# Designing a nanobody against a DUF4261 domain-containing protein

The starting design is a 126-residue nanobody (VHH) that sits against helices and a loop of its target, a DUF4261 domain-containing protein. All structures here are computed, and each effect reflects a model's assessment of the interface rather than a measurement.

Target sequence: MTAQHPHPIAEHPHPIAERPHPMSAAALLRSGATAVKNESSGIAHGRDRWLALADQAADLTDEGLAEVTDEDLAGALVAAWVKRPIHDGQVLYSCGMHLLGAPEVEIEVGAAPPAKAELPELVAHLDTLAIYLLTDPRAEEIEDGAGFRMTEDAPRWSLRTGPCDRYDEDDLFFNPYGYVRLTPAP

Starting design: QVQLVESGGGPVEAGGSLRLSCAASGRINFSYYLAWFRQAPGKEREFLSVLDWGGDILSIADSVKGRFTMSRDPAKITVYLQMNGLKPEDTAVYYCAAGIVLYDRRGKPTFYFEDWGQGTQVTVSS

Numbering is sequential along each chain, with no antibody scheme applied. In CDR1, binder Phe30 rests on target Gly75, Ala76 and Ala79, while Ser31 hydrogen-bonds to target Arg84 and Asp127. In CDR2, Asp56 meets target His45 and Arg49.

In CDR3, Tyr103 lies along the target loop from Lys83 to Ile86, pairing its backbone with that of target Pro85 and His87. Binder Leu102 and Arg105 touch the same loop at Pro85 and Asp88. Binder Ile100, Tyr112 and Glu114 share a helical patch of target Lys116, Leu119 and Pro120.

Each variant is built on, and compared with, the best design so far, called the incumbent.

## 1. p.Asp56Ser

Predicted binding after p.Asp56Ser is on par with that of the incumbent. Binder Asp56 leans on target His45 and forms a salt bridge with target Arg49, whereas serine makes no lasting contact and the pose shifts. The salt bridge therefore seems dispensable, but the mutation is not kept.

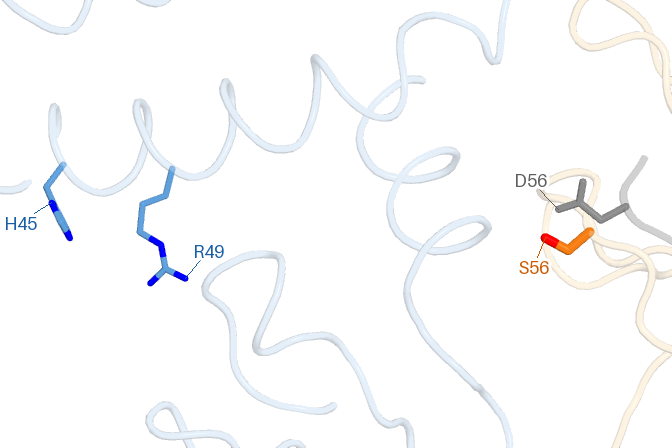
The p.Asp56Ser site, with the old side chain in gray, the new one in orange, and target His45 and Arg49 in blue. The close-ups each come from a single predicted structure, whose polar contacts are dashed; the text follows the consensus of the predictions, so the two can differ.

## 2. p.Ile100Phe, p.Val101Asn, p.Leu102Tyr

With these three mutations, modelled binding deteriorates sharply versus the incumbent. Binder Ile100 originally covers target Leu119 and Pro120, Val101 grazes target Arg84 and Pro85, and Leu102 rests on that proline. The variant cannot be placed reliably. Two rings and a polar amide may fit poorly where aliphatic side chains sat, though no new contacts are available to confirm this.

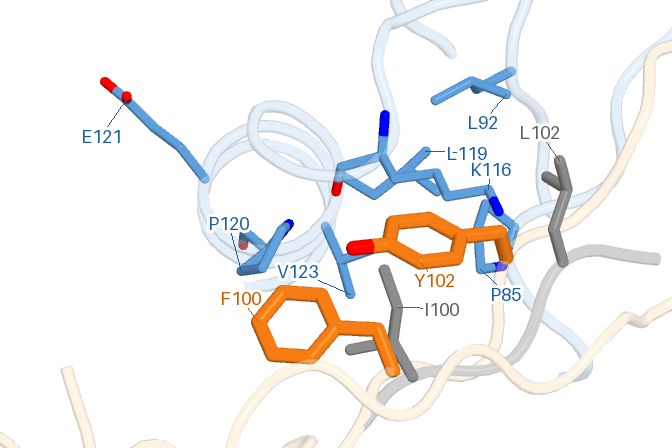
The p.Ile100Phe and p.Leu102Tyr mutations laid onto the earlier pose, near target Pro85, Leu119 and Pro120.

## 3. p.Phe30Asp, p.Ser31Tyr, p.Leu102Phe

In this variant, predicted recognition of the target is far poorer. No dependable binding geometry emerges. Binder position 30 puts a charge where a ring covered target Gly75, Ala76 and Ala79, while positions 31 and 102 add bulk beside target Asp127 and Pro85, respectively. Either charge burial or crowding could be responsible.

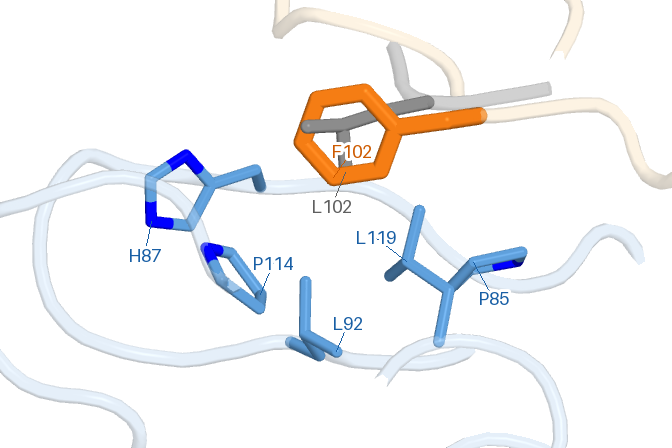
The p.Leu102Phe site with target Pro85, His87, Leu92 and Leu119.

## 4. p.Tyr112Arg

Following p.Tyr112Arg, computed binding to the target is reduced. Binder Tyr112 lies against target Lys116 and Leu119, but arginine keeps only the lysine contact. Giving up nonpolar packing while bringing two positive charges together is a plausible cause.

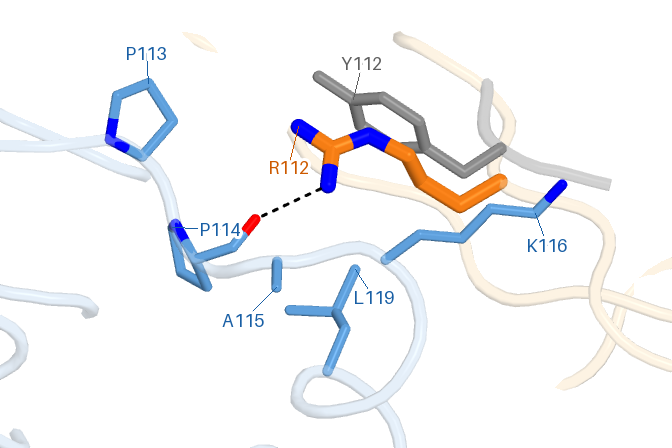
The p.Tyr112Arg site with target Pro113 through Lys116 and Leu119.

## 5. p.Tyr32Leu, p.Arg105Phe, p.Tyr112Gln

Should the binder carry these mutations, its affinity is expected to hold steady. Position 32 loses a faint contact with target Pro120, and Phe105 leaves target Asp88 to skim Ile86, His87 and Tyr93. Binder Gln112 loses target Leu119 but stays against Lys116 and hydrogen-bonds to its backbone, while binder Glu114 lets go of that lysine.

A neutral side chain may suit position 112 better than arginine does, although the other mutations could be compensating. The starting design remains the incumbent.

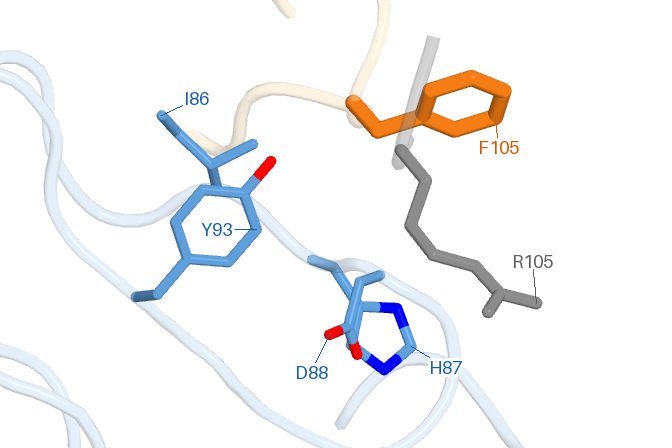
The p.Arg105Phe site with target Ile86, His87, Asp88 and Tyr93.

## 6. p.Ile100Thr, p.Tyr103Asp, p.Arg105Gln

Modelled binding after these mutations is much worse than that of the incumbent. The original residues touch target Leu119 and Pro120, the Lys83–Ile86 stretch, and Asp88, respectively, and the variant has no trustworthy placement. Stripping nonpolar surface from binder positions 100 and 103 may be the problem, but the effects cannot be separated.

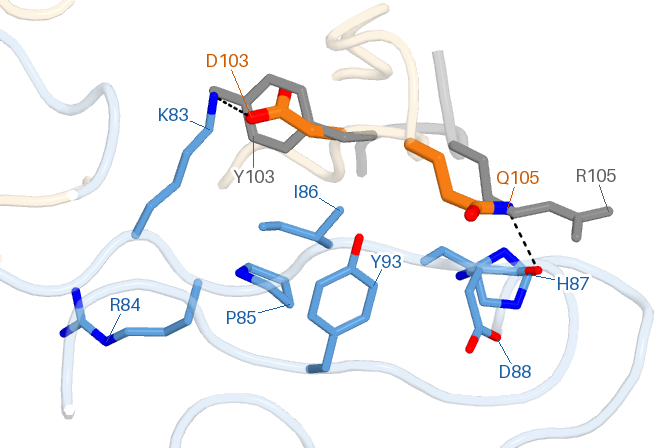
The p.Tyr103Asp and p.Arg105Gln sites along target Lys83 through Asp88.

## 7. p.Asp56Thr, p.Arg106Asn, p.Gly107Leu

With this combination, predicted binding improves over the incumbent. Binder Gly107 only brushes target Lys83, whereas leucine settles against Lys83, Ile86 and Phe173. Binder Thr56 replaces the salt bridge to target Arg49 with a hydrogen bond, and position 106 has no stable contact before or after. Elsewhere, binder Phe30 gains target Val78, Arg84 and Asp127, while binder Ile100 loses target Leu119.

Leucine covering a largely nonpolar patch is an attractive explanation, though it is not tested alone. All three mutations are carried forward.

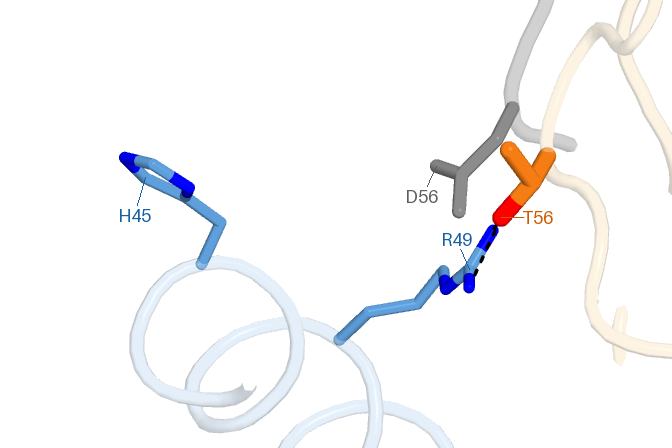
The p.Asp56Thr site with target His45 and Arg49.

## 8. p.Leu102Glu, p.Asp104Asn, p.Arg105Lys

In this variant, computed recognition of the target is poorer. Binder Glu102 keeps the contact that Leu102 now has with target Leu119 and forms a salt bridge with target Lys116, but leaves Pro85. Binder position 104 remains marginal, and Lys105 still touches target Asp88. The pose moves, and binder Phe30 loses its recently gained contacts. The new charge pair apparently does not make up for the lost packing.

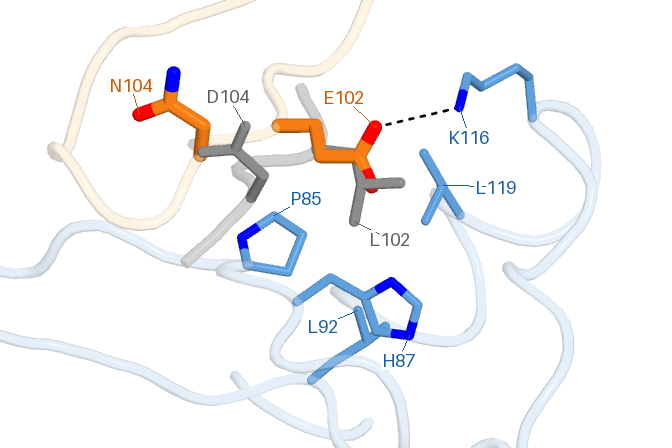
The p.Leu102Glu and p.Asp104Asn sites with target Pro85, His87, Lys116 and Leu119.

## 9. p.Gly55Leu, p.Leu102Tyr, p.Arg105Ser

Following these mutations, predicted binding is greatly reduced. Binder Tyr102 trades target Pro85 for packing and a hydrogen bond with His87, retaining Leu119. Binder Ser105 gives up target Asp88, and Leu55 loses glycine's slight contact with target Arg49. Again the pose shifts and binder Phe30 loses target Val78, Arg84 and Asp127, suggesting that changes in other loops can unseat CDR1.

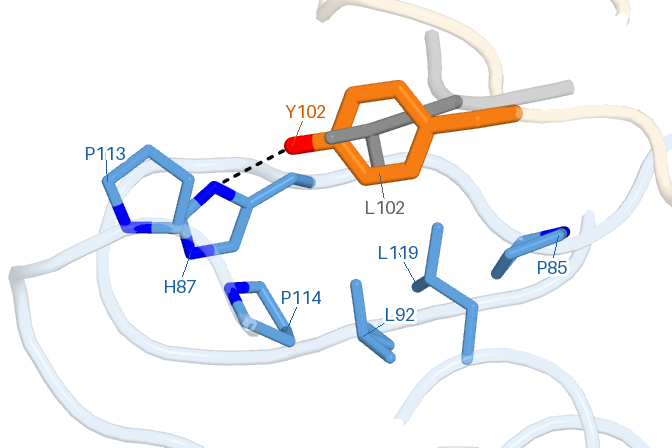
The p.Leu102Tyr site with target Pro85, His87, Leu92 and Leu119.

## 10. p.Leu102Glu, p.Tyr103Leu, p.Leu107Ile

Should the binder carry this set, its affinity is expected to fall steeply. In the incumbent, the three positions together cover target Lys83 through Ile86, Leu119 and Phe173. Changing them at once probably disrupts the hold on the target loop, but the variant's position is too uncertain to assign contacts.

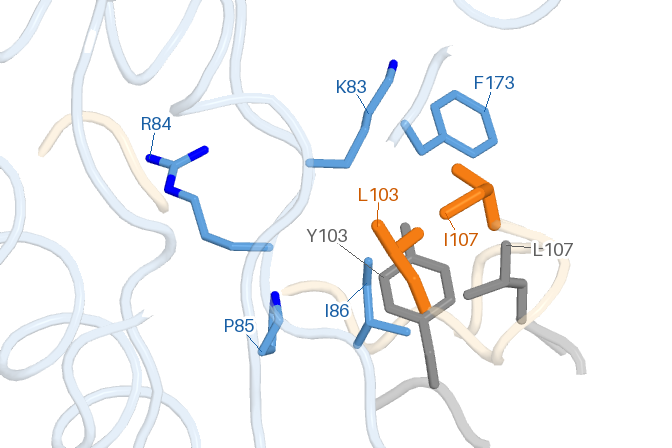
The p.Tyr103Leu and p.Leu107Ile sites with target Lys83 through Ile86 and Phe173.

## 11. p.Ser31Leu, p.Arg105Lys, p.Leu107Lys

Computed binding after these mutations is worse than that of the incumbent. Binder Leu31 exchanges a hydrogen bond to target Asp127 for contact with Val123 and Ala124. Binder Lys105 leaves target Asp88 and pairs its backbone with target His87. Binder Lys107 keeps target Lys83 and Phe173, adds Cys95 and a hydrogen bond to Tyr167, but loses Ile86. Binder Phe30 also slips off target Val78 and Arg84. The new contacts seem to be worth less than those they displace.

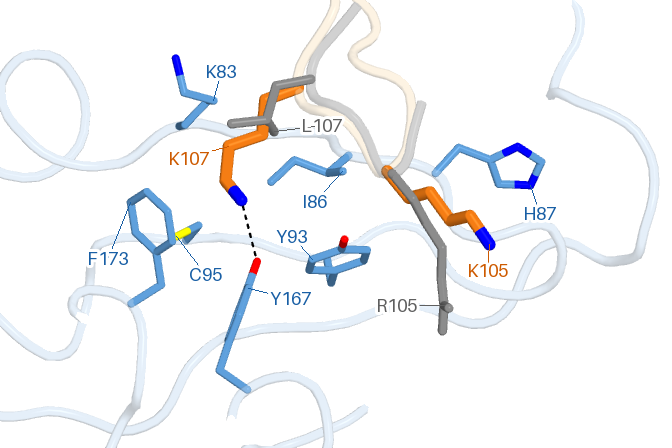
The p.Leu107Lys and p.Arg105Lys sites with target Lys83, His87, Cys95, Tyr167 and Phe173.

## 12. p.Gly54Val

With p.Gly54Val, modelled binding improves over the incumbent. This CDR2 glycine only skims target Arg49 and Leu53, while valine sits against target Ala76 and Ala80. Alanines leave shallow nonpolar space on a helix face, which a compact branched side chain likely fills well. The gain belongs to this mutation alone, and it is carried forward.

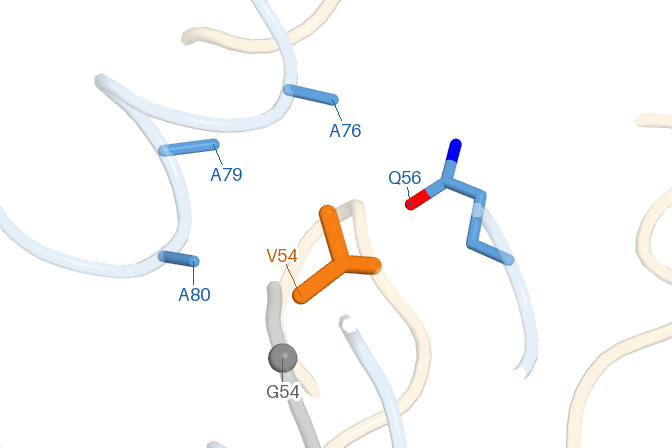
The p.Gly54Val site with target Gln56, Ala76, Ala79 and Ala80.

## 13. p.Trp53Tyr

In the p.Trp53Tyr variant, predicted recognition of the target is essentially unchanged. Tyrosine meets target Ala79 more fully than tryptophan does. However, binder Phe30 loses target Val78 and Asp127, and binder Ser31 loses its hydrogen bond to that aspartate. The gain in CDR2 and the losses in CDR1 may cancel, and the incumbent keeps Trp53.

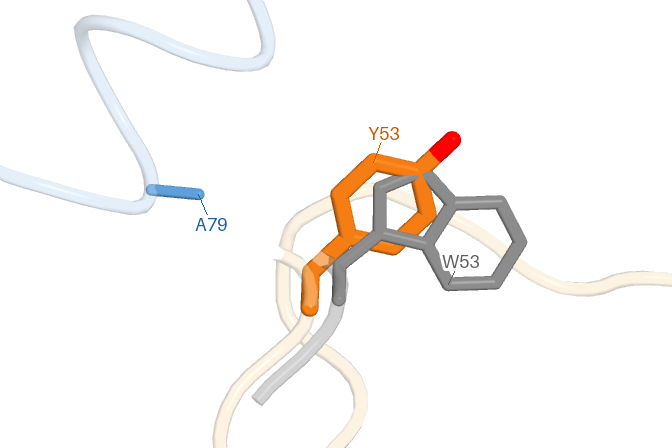
The p.Trp53Tyr site with target Ala79.

## 14. p.Phe30Ile, p.Ile57Val, p.Arg105Ile

Following these mutations, computed binding is enhanced. Binder Ile30 retains target Gly75, Val78 and Asp127, drops the ring's contacts with Ala79 and Ile131, and adds a backbone hydrogen bond to target Arg84. Binder Ile105 rests on target Asp88, whereas the incumbent's arginine only brushes Ile86, His87 and Tyr93. Position 57 remains without a regular partner, and binder Ser31 loses its bond to target Asp127.

A better fit at either 30 or 105 could explain the gain. All three mutations enter the incumbent.

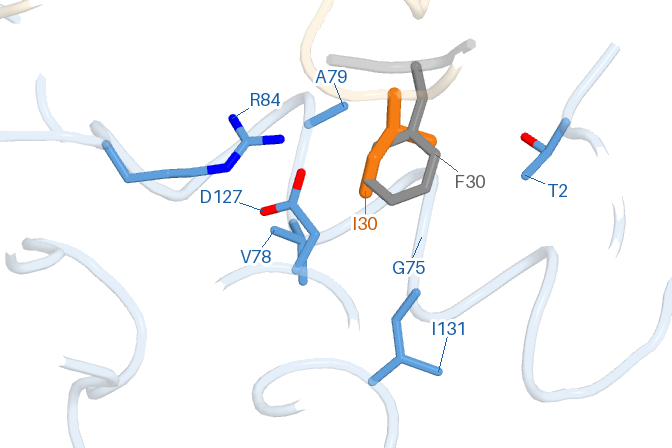
The p.Phe30Ile site with target Gly75, Val78, Ala79, Arg84, Asp127 and Ile131.

## 15. p.Ile30Gly, p.Leu102Ile, p.Tyr103Arg

Should the binder carry these mutations, its affinity is predicted to drop sharply. No reliable complex is obtained. Glycine removes the side chain facing target Gly75 and Val78, isoleucine moves a branch point beside target Pro85, and arginine brings positive charge toward target Lys83 and Arg84. Any of these could contribute.

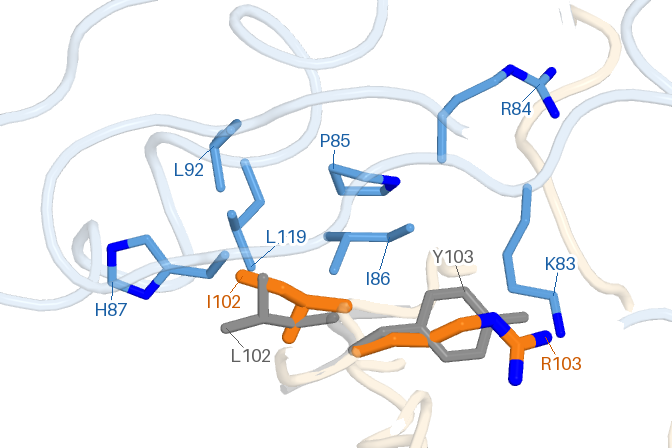
The p.Tyr103Arg and p.Leu102Ile sites with target Lys83 through His87 and Leu119.

## 16. p.Ile30Tyr, p.Ser31Thr, p.Tyr103Leu

Modelled binding after these mutations is far worse than that of the incumbent. Binder Leu103 preserves the backbone pairing and touches target Lys83 and Ile86, but no longer lies against Arg84 and Pro85. Binder Tyr30 gains target Ala79 at the cost of Val78 and the bond to Arg84, while binder Thr31 touches target Val123 as serine does. Binder Val54 and Leu102 lose target Ala76 and Pro85, respectively. Backbone pairing appears insufficient without the packing around it.

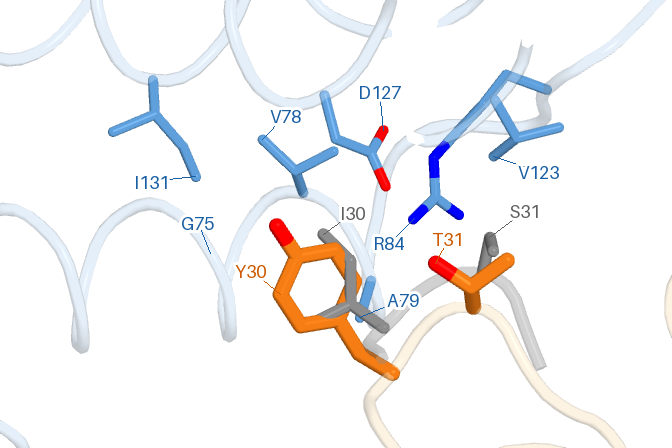
The p.Ile30Tyr and p.Ser31Thr sites with target Gly75, Ala79, Arg84, Val123 and Asp127.

## 17. p.Asp52Glu, p.Trp53Ser, p.Tyr103Glu

With these mutations, predicted binding deteriorates severely versus the incumbent. Binder position 52 goes from grazing target Ala79 to a salt bridge with target Arg49, while Ser53 loses tryptophan's contact with that alanine. Binder Glu103 keeps the backbone pairing and forms a salt bridge with target Lys83, but gives up packing along Arg84 through Ile86.

CDR1 also rearranges: Ser31 regains hydrogen bonds to target Arg84 and Asp127, while Ile30 loses target Val78 and Arg84. Salt bridges seem a poor substitute for the two aromatic rings.

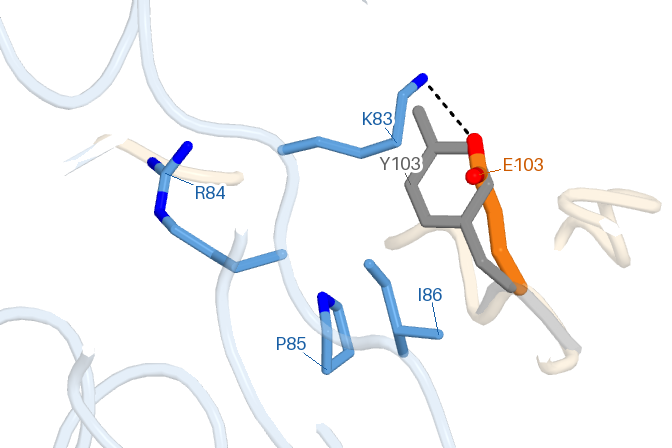
The p.Tyr103Glu site with target Lys83, Arg84, Pro85 and Ile86.

## The resulting design

The best design is variant 14, whose predicted binding is far better than that of the starting design and whose interface is modelled with confidence. It carries p.Phe30Ile, p.Gly54Val, p.Asp56Thr, p.Ile57Val, p.Arg105Ile, p.Arg106Asn and p.Gly107Leu.

Final sequence: QVQLVESGGGPVEAGGSLRLSCAASGRINISYYLAWFRQAPGKEREFLSVLDWVGTVLSIADSVKGRFTMSRDPAKITVYLQMNGLKPEDTAVYYCAAGIVLYDINLKPTFYFEDWGQGTQVTVSS

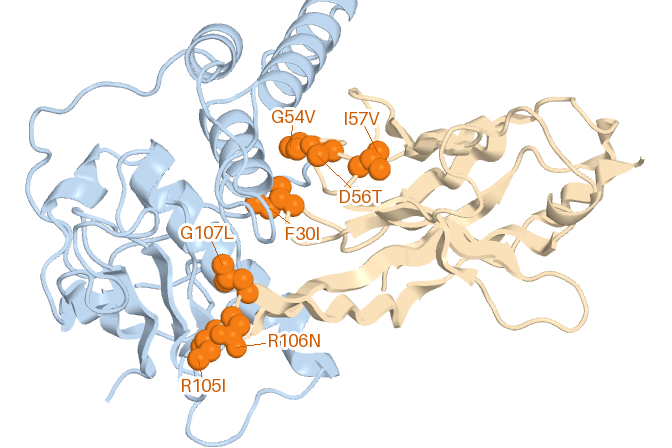
The final complex, with the target in pale blue, the binder in pale orange, and side chains that differ from the start as orange spheres.

## What this target wants from a binder

The predictions favor a CDR3 that pairs its backbone with target Pro85 and His87 and surrounds that loop with nonpolar surface. This means tyrosine at binder position 103, leucine at 102 between target Pro85 and Leu119, and leucine at 107 against target Lys83, Ile86 and Phe173. Every variant that alters 102 or 103 fares worse, though each also carries other mutations.

On the target helices, the predictions favor compact hydrophobic side chains. Binder Val54 against target Ala76 and Ala80 is the only gain traced to a single mutation. Binder Ile30 covers target Gly75 and Val78, while binder Trp53, Ile100 and Tyr112 supply further packing, and Ser31 is best left small. Positions 56 and 105 appear more tolerant, and neither needs its original charge.

The predictions argue against arginine at binder position 112, next to target Lys116. Less directly, they also disfavor aromatic or acidic residues at 102, aspartate or glycine at 30, and any exchange of established packing for a salt bridge.